Client: The target is a bacterial PspA/IM30 family protein: MSDLDKMRKKVRKLQLRAAIAKMALQDLVEGLPGKWADIQEVAEKTQAVNAELDVAKRELASMKNLG

The starting nanobody, numbered sequentially along its chain, is: QVQLVETGGGLVQPGGSLRLSCTASGFIFSKNDMYWVRQAPGKGLEWLSEIDYDDSDTSYADSVKGRFTISRDNAKNTLYLQMNSLQPDDTAVYFCAKPPDEDPEVEDVSLYWGQGTQVTVSS

This is the structural model for those sequences.
């Protein structure tokens, strides 16, 4: 498997993990105000996975330009 | 119609083990990456593990790495999760999941999953 194909798979894996994090954030919103104490933790997890995804997308774009 | 049926949950003491199964139908199982997620009481979904369809590469969330093992049997259309060293914090409904056939432009999640199987870790 090429390095480009491996990076495409990494992006797809992170896209799905980010989608799951988004669902957890949506569940938190639906549970407010009662779940107010969970806001910081859920937001930090959502931000972390989306930051990883952004890095992976930029790496993929760079590899396509060198190809 | 995509169908995913999780089994193998139950009540177990801390330190115990369980093996979950997920039987799949309605799609080509051997051409799909598969996932385990869980939802603890009062919490949102948590991604746990993923197994690739083509090279059987696996990934784990830090919270379960070293304790949980994902595997698959393509001949039986079945996904497995071996859970060892279970602790009370592992109490949750466990779901297997299938991603959409296309990479999503993600603004809405469109996962397929079953009804889940309850795992309860308590003394």
């Amino acid at each position: 498997m090429s390095d480009l194909d491996k990076m495409r798979k990494k992006v797809r894996k992170l896209q799905l993990r980010a989608a799951i994090a988004k669902m957890a954030l949506q569940d938190l919103v639906e549970g407010l105000p009662g779940k107010w104490a969970d806001i910081q933790e859920v937001a930090e997890k959502t931000q972390a996975v989306n930051a990883e995804l952004d890095v992976a997308k930029r790496e993929l774009a760079s590899m396509k330009n060198l190809g | 119609q995509v169908q995913l049926v999780e089994t193998g949950g139950g009540l177990v003491q801390p330190g115990g083990s369980l093996r979950l199964s997920c039987t799949a139908s309605g799609f080509i199982f051997s051409k799909n990456d598969m996932y385990w997620v869980r939802q603890a009481p009062g919490k949102g979904l948590e991604w746990l593990s993923e197994i690739d369809y083509d090279d059987s590469d696996t990934s784990y969330a830090d919270s379960v790495k070293g304790r949980f093992t994902i595997s698959r049997d393509n001949a039986k259309n079945t996904l497995y999760l071996q859970m060892n060293s279970l602790q009370p914090d592992d109490t949750a409904v466990y779901f297997c999941a299938k991603p959409p056939d296309e990479d999503p432009e993600v603004e809405d999640v469109s996962l397929y999953w079953g009804q889940g199987t309850q795992v309860t870790v308590s003394s």

Consultant: Every structure and binding effect we discuss is computed rather than measured.

Client: How does the binder fare with D52->S + P104->A + E107->Y?

Consultant: It is predicted to bind far worse, so the start remains the running best. D52 in CDR2 forms salt bridges with target K9 and K13, while CDR3's P104 and E107 only graze the target. The variant cannot be placed reliably. Losing the bridges is a plausible cause, but the substitutions are not separated here.

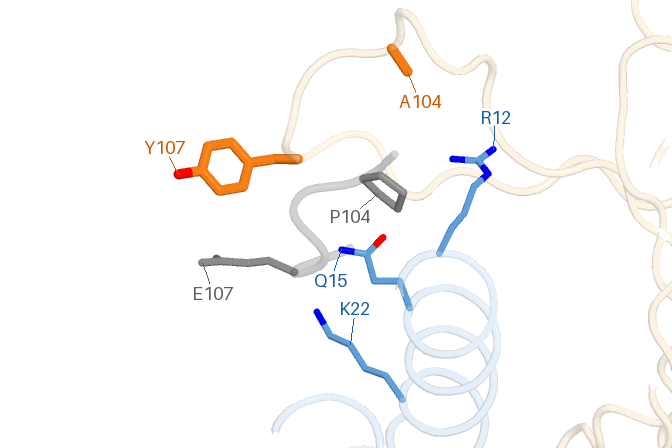
P104->A + E107->Y overlaid on the earlier pose near target R12, Q15 and K22, with old side chains gray, new ones orange and target residues blue. Each close-up shows one of several predicted models, with close polar atoms joined by dashes; the text counts only contacts that most of the models share.

Client: What about Y35->E + E107->Y + L111->V?

Consultant: That ranks lower than the start. Y35 in CDR1 rests against target L16, and L111 in CDR3 against L16 and I20. Adding a charge and shortening a side chain could both suit this hydrophobic patch poorly, though there is no dependable model of the new contacts.

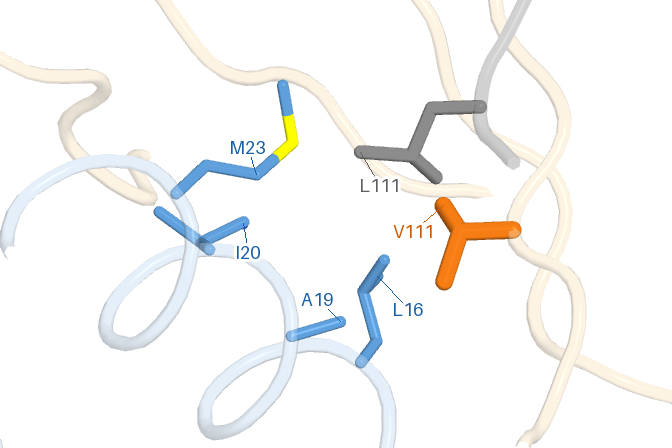
L111->V beside target L16, A19, I20 and M23.

Client: And E102->D?

Consultant: Predicted binding is essentially unchanged, and we keep the start. E102 in CDR3 has no consistent partner, and the shorter aspartate, with the same charge, only brushes target R12.

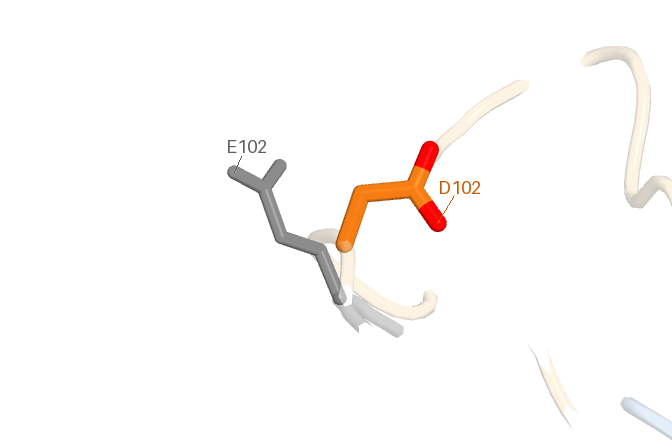
E102->D, with no target residue near enough to draw.

Client: What does P99->L do?

Consultant: It is predicted to boost binding and becomes the running best. Proline at this CDR3 position contacts target L16, whereas leucine reaches R12 too, probably using the nonpolar stretch of the arginine. Elsewhere, binder D33 gains a salt bridge to target K9, binder V37 meets target I20, and binder V109 moves from target A19 to Q15.

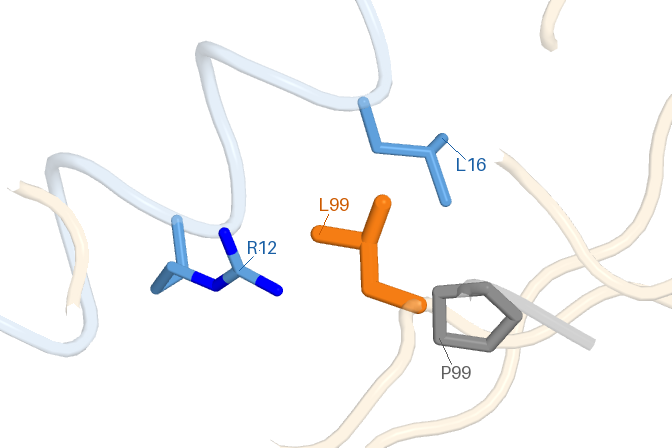
P99->L with target R12 and L16.

Client: With L99 in place, how does D52->N compare?

Consultant: The calculation strongly disfavors it. Aspartate lies against target K9 and pairs with the charges of both K9 and K13, while asparagine hardly engages either. Since the two side chains are similar in size, the negative charge seems to be what matters.

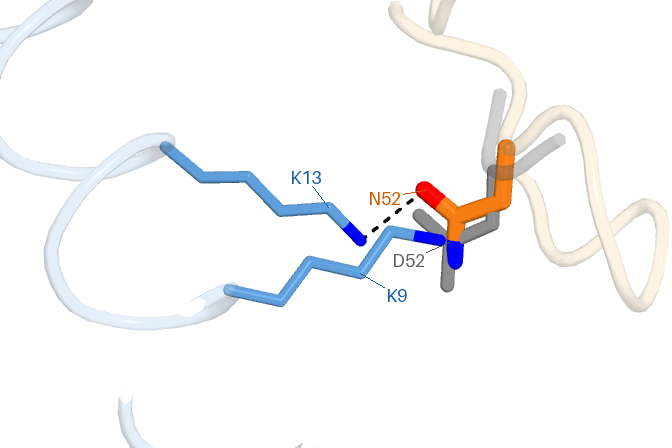
D52->N with target K9 and K13.

Client: And E50->I, also in CDR2?

Consultant: It is a far poorer predicted binder. Isoleucine still touches target K13 and adds L16, but cannot make glutamate's salt bridge to K13. Binder D57 picks up that lysine, while binder D33 and E107 lose their bridges. The added hydrophobic contact apparently cannot make up for these changes.

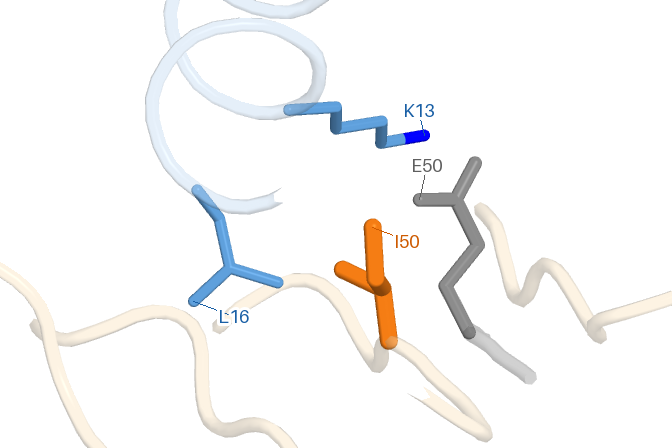
E50->I beside target K13 and L16.

Client: What happens with Y35->E alone?

Consultant: It ranks below the running best. Glutamate still contacts target L16, but presumably makes a poorer neighbor for leucine than an aromatic ring does. Target K9 also loses its packing with binder D52 and its salt bridge with binder D54.

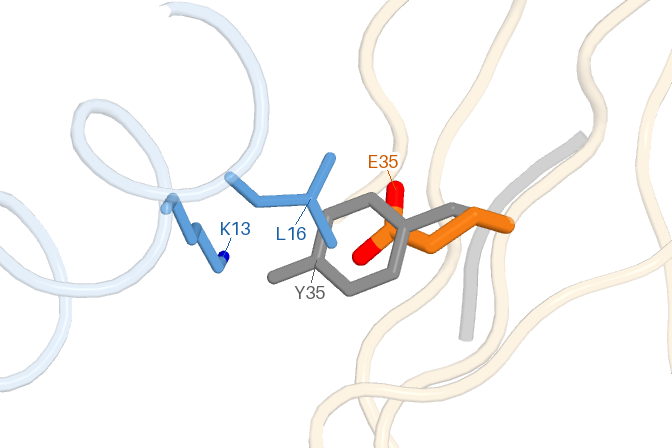
Y35->E near target K13 and L16.

Client: How about Y35->F + E102->P + P104->D?

Consultant: This variant is predicted to bind much worse. Beforehand, binder Y35 sits on target L16, and target R12 is met closely by binder P104 and lightly by E102. No trustworthy pose emerges afterward, so the contacts cannot tell us whether the missing hydroxyl, the relocated proline or the relocated charge is responsible.

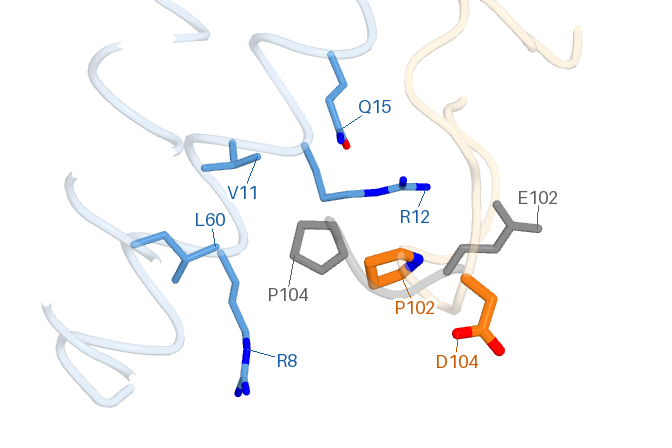
P104->D + E102->P overlaid on the earlier pose, with target R8, V11, R12, Q15 and L60.

Client: And D52->Y + E102->W + D103->W?

Consultant: That ranks far lower. Y52 keeps contact with target K9 but forfeits the bridges to K9 and K13. In CDR3, both acids had skimmed target R12; now W102 has no stable partner and W103 lies against target Q15. Binder D33 gains a bridge to R12, and binder K43 loses one to target D38. The result fits a need for charge at 52, although the tryptophans may contribute.

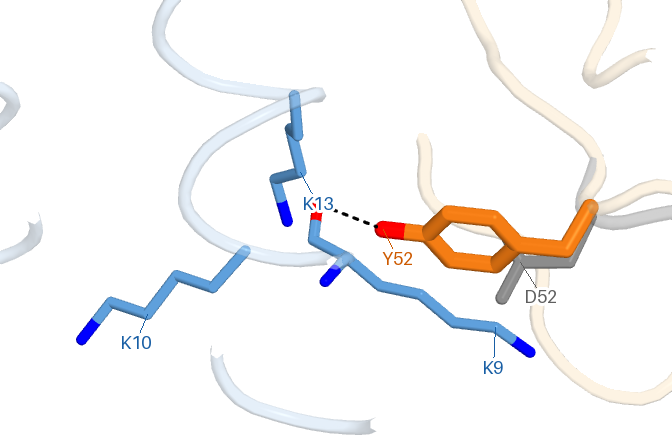
D52->Y near target K9, K10 and K13, with the old binder overlaid on the new pose.

Client: What is the outcome for L99->W?

Consultant: It is predicted to diminish binding, so leucine stays. Tryptophan keeps target L16 but trades R12 for Q15. The salt bridges from binder D33 to target K9 and from binder E105 to target K64 disappear, as does binder V109's contact with Q15. The ring may be too bulky to fit without displacing its neighbors.

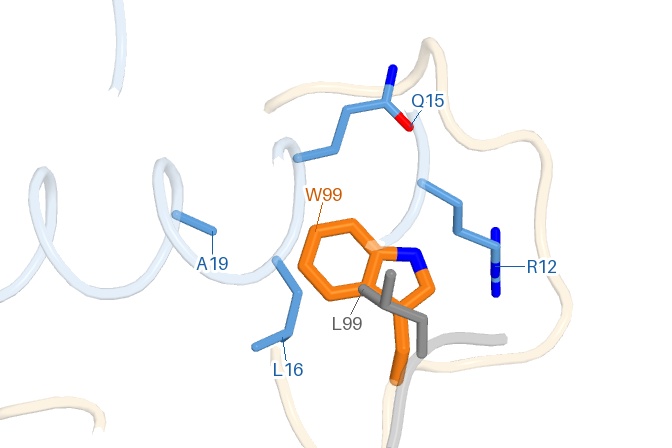
L99->W among target R12, Q15, L16 and A19.

Client: And D33->W in CDR1?

Consultant: It is heavily disfavored by the calculation. D33 forms a salt bridge with target K9, and the variant has no reliable placement. Lost charge, added bulk or both could explain that.

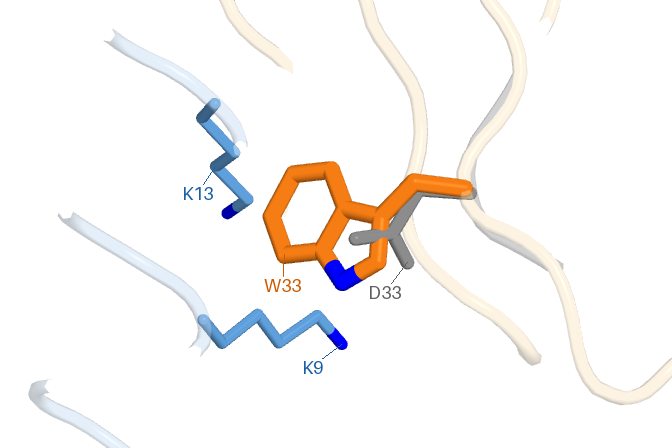
D33->W overlaid on the earlier pose beside target K9 and K13.

Client: How does E50->K fare?

Consultant: It is predicted to bind worse. Glutamate pairs with target K13, whereas lysine finds no lasting partner, plausibly because like charges repel. The binder shifts, losing its D33 and K43 salt bridges but making new contacts with target Q15, L16 and K22. That rearrangement may be why the penalty is smaller than with isoleucine.

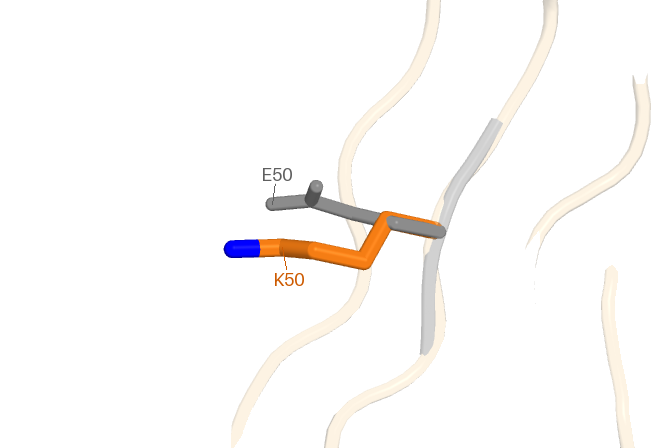
E50->K with the old binder overlaid on the new pose and no target residue near enough to draw.

Client: What about L99->I?

Consultant: This is a better predicted binder and becomes the running best. Isoleucine contacts target R12 and L16 just as leucine does, so the differences lie along CDR3: E102 settles against R12, V106 makes a backbone hydrogen bond to it, and V109 regains target A19. Branching nearer the backbone may support a better-fitting loop shape.

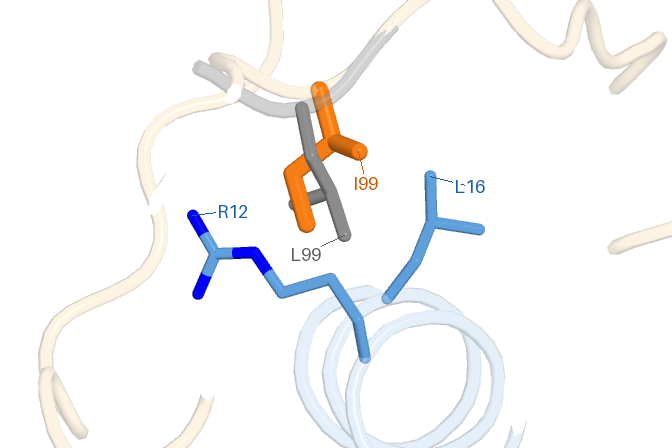
L99->I with target R12 and L16.

Client: From there, S56->G + I99->L + E102->D?

Consultant: The combination ranks lower. Position 56 in CDR2 has no regular contact either way. L99 still meets target R12 and L16, but D102 only skims R12, where E102 sat closely. Binder V106 loses its hydrogen bond, and binder P104 and V109 lose target L60 and A19, respectively. This looks like isoleucine's benefit being undone, though the other substitutions could share the blame.

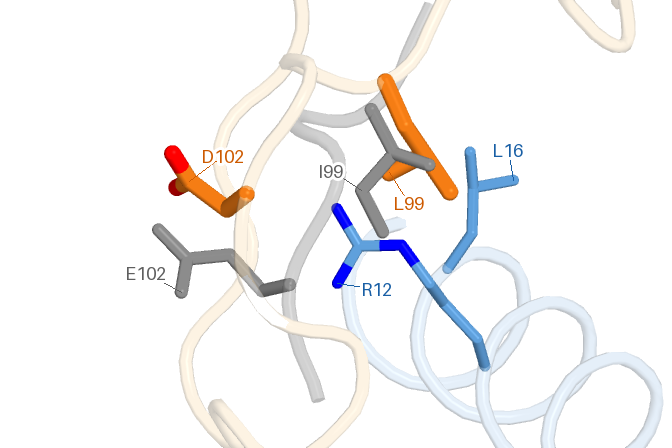
I99->L + E102->D near target R12 and L16.

Client: What does D101->S do in CDR3?

Consultant: The calculation disfavors it. D101 has no persistent target contact, while S101 and binder D108 gain backbone hydrogen bonds to target R12, and binder E50 recovers a bridge to target K13. Against that, binder E102, P104 and E107 lose their contacts with target R12, L60 and K57, respectively. This mixed exchange does not clearly explain the result.

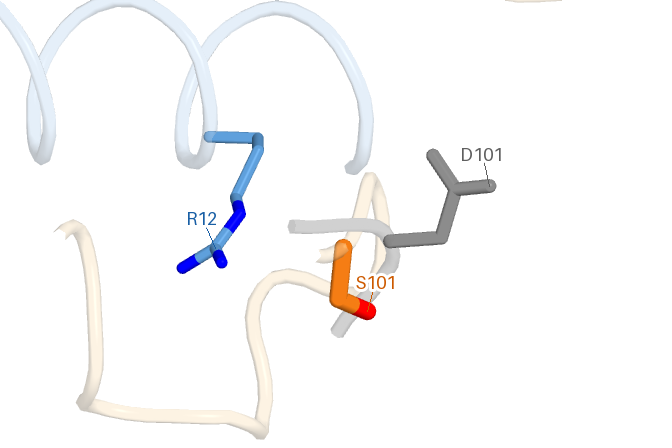
D101->S beside target R12.

Client: And E50->R + E107->R + V109->E?

Consultant: Together they are predicted to diminish binding sharply. In the running best, E50 lies against target K13, E107 pairs with target K57, and V109 covers target Q15 and A19. The variant's pose is unresolved, but arginines facing lysines and an acid on a small packing surface are all plausible liabilities.

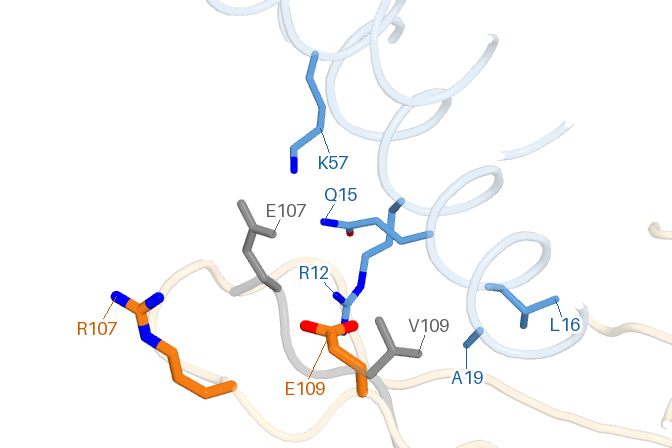
V109->E + E107->R overlaid on the earlier pose, with target R12, Q15, L16, A19 and K57.

Client: How about E50->D + D54->Y + E107->D?

Consultant: It ranks higher, and all three substitutions are carried forward. D50 forms a salt bridge with target K13, which E50 was only lying against. In the same loop, Y54 gives up aspartate's bridge to target K9, instead resting on target M1 and hydrogen bonding to its backbone. D107 loses the bridge to target K57, and binder W47 loses target I20. The shorter acid at 50 may suit K13, but no single substitution can take the credit.

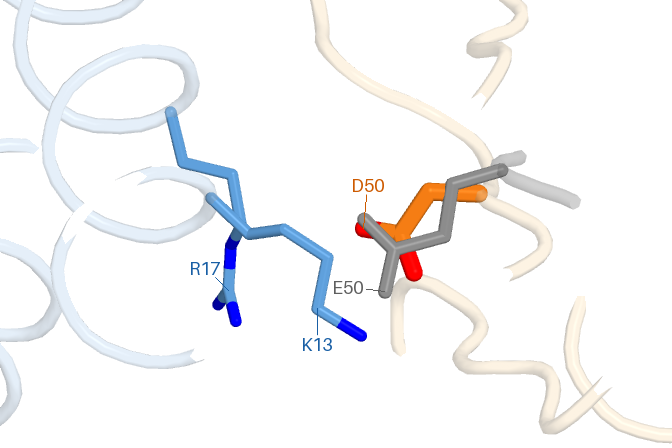
E50->D with target K13 and R17.

Client: And I99->L alone on that background?

Consultant: It is predicted to bind far worse, so isoleucine stays. Both residues contact target R12 and L16, but with leucine, binder E102 loses R12 and binder P104 moves from target L60 to R12. This supports the inference that side-chain shape at 99 helps position the rest of CDR3.

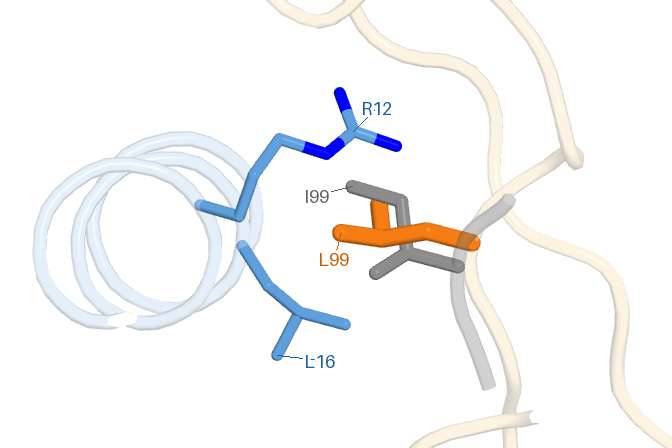
I99->L with target R12 and L16.

Client: Which design ranks highest overall?

Consultant: The one carrying E50->D + D54->Y + P99->I + E107->D. It is predicted to bind far better than the start, with moderate confidence in its modelled interface. Its sequence is: QVQLVETGGGLVQPGGSLRLSCTASGFIFSKNDMYWVRQAPGKGLEWLSDIDYYDSDTSYADSVKGRFTISRDNAKNTLYLQMNSLQPDDTAVYFCAKIPDEDPEVDDVSLYWGQGTQVTVSS

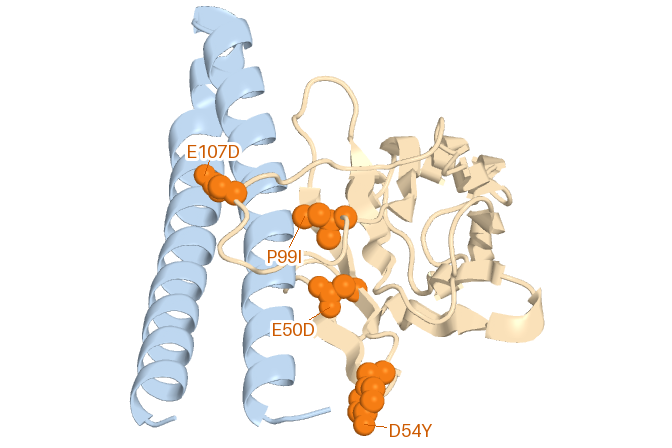
The whole final complex, with the target pale blue, the binder pale orange and side chains that differ from the start as orange spheres.

Client: So what does this target want from a binder?

Consultant: The predictions favor acids facing the lysines on the target helix. In the final model, binder D33 pairs with target K9, and binder D50 and D52 with target K13. Even a neutral residue of similar size is costly at 52.

They also favor a medium-sized hydrophobic residue at binder 99, against target R12 and L16. Isoleucine outranks leucine, which outranks proline and tryptophan. With isoleucine, binder E102 and V106 engage R12, P104 reaches target L60, and V109 covers target Q15 and A19.

Along the target's hydrophobic strip of L16, I20 and M23, the model places binder Y35 and L111 alongside framework V37, L45 and W113, though those framework positions are never varied. Binder Y54 and D107 are supported only in combination with D50.

The calculations argue against removing or reversing the charge at binder 50, neutralizing 52, putting tryptophan at 33 or 99, or putting glutamate at 35. They also advise care with CDR3 residues such as D101, where a substitution can diminish predicted binding even though the original residue has no consistent partner on the target.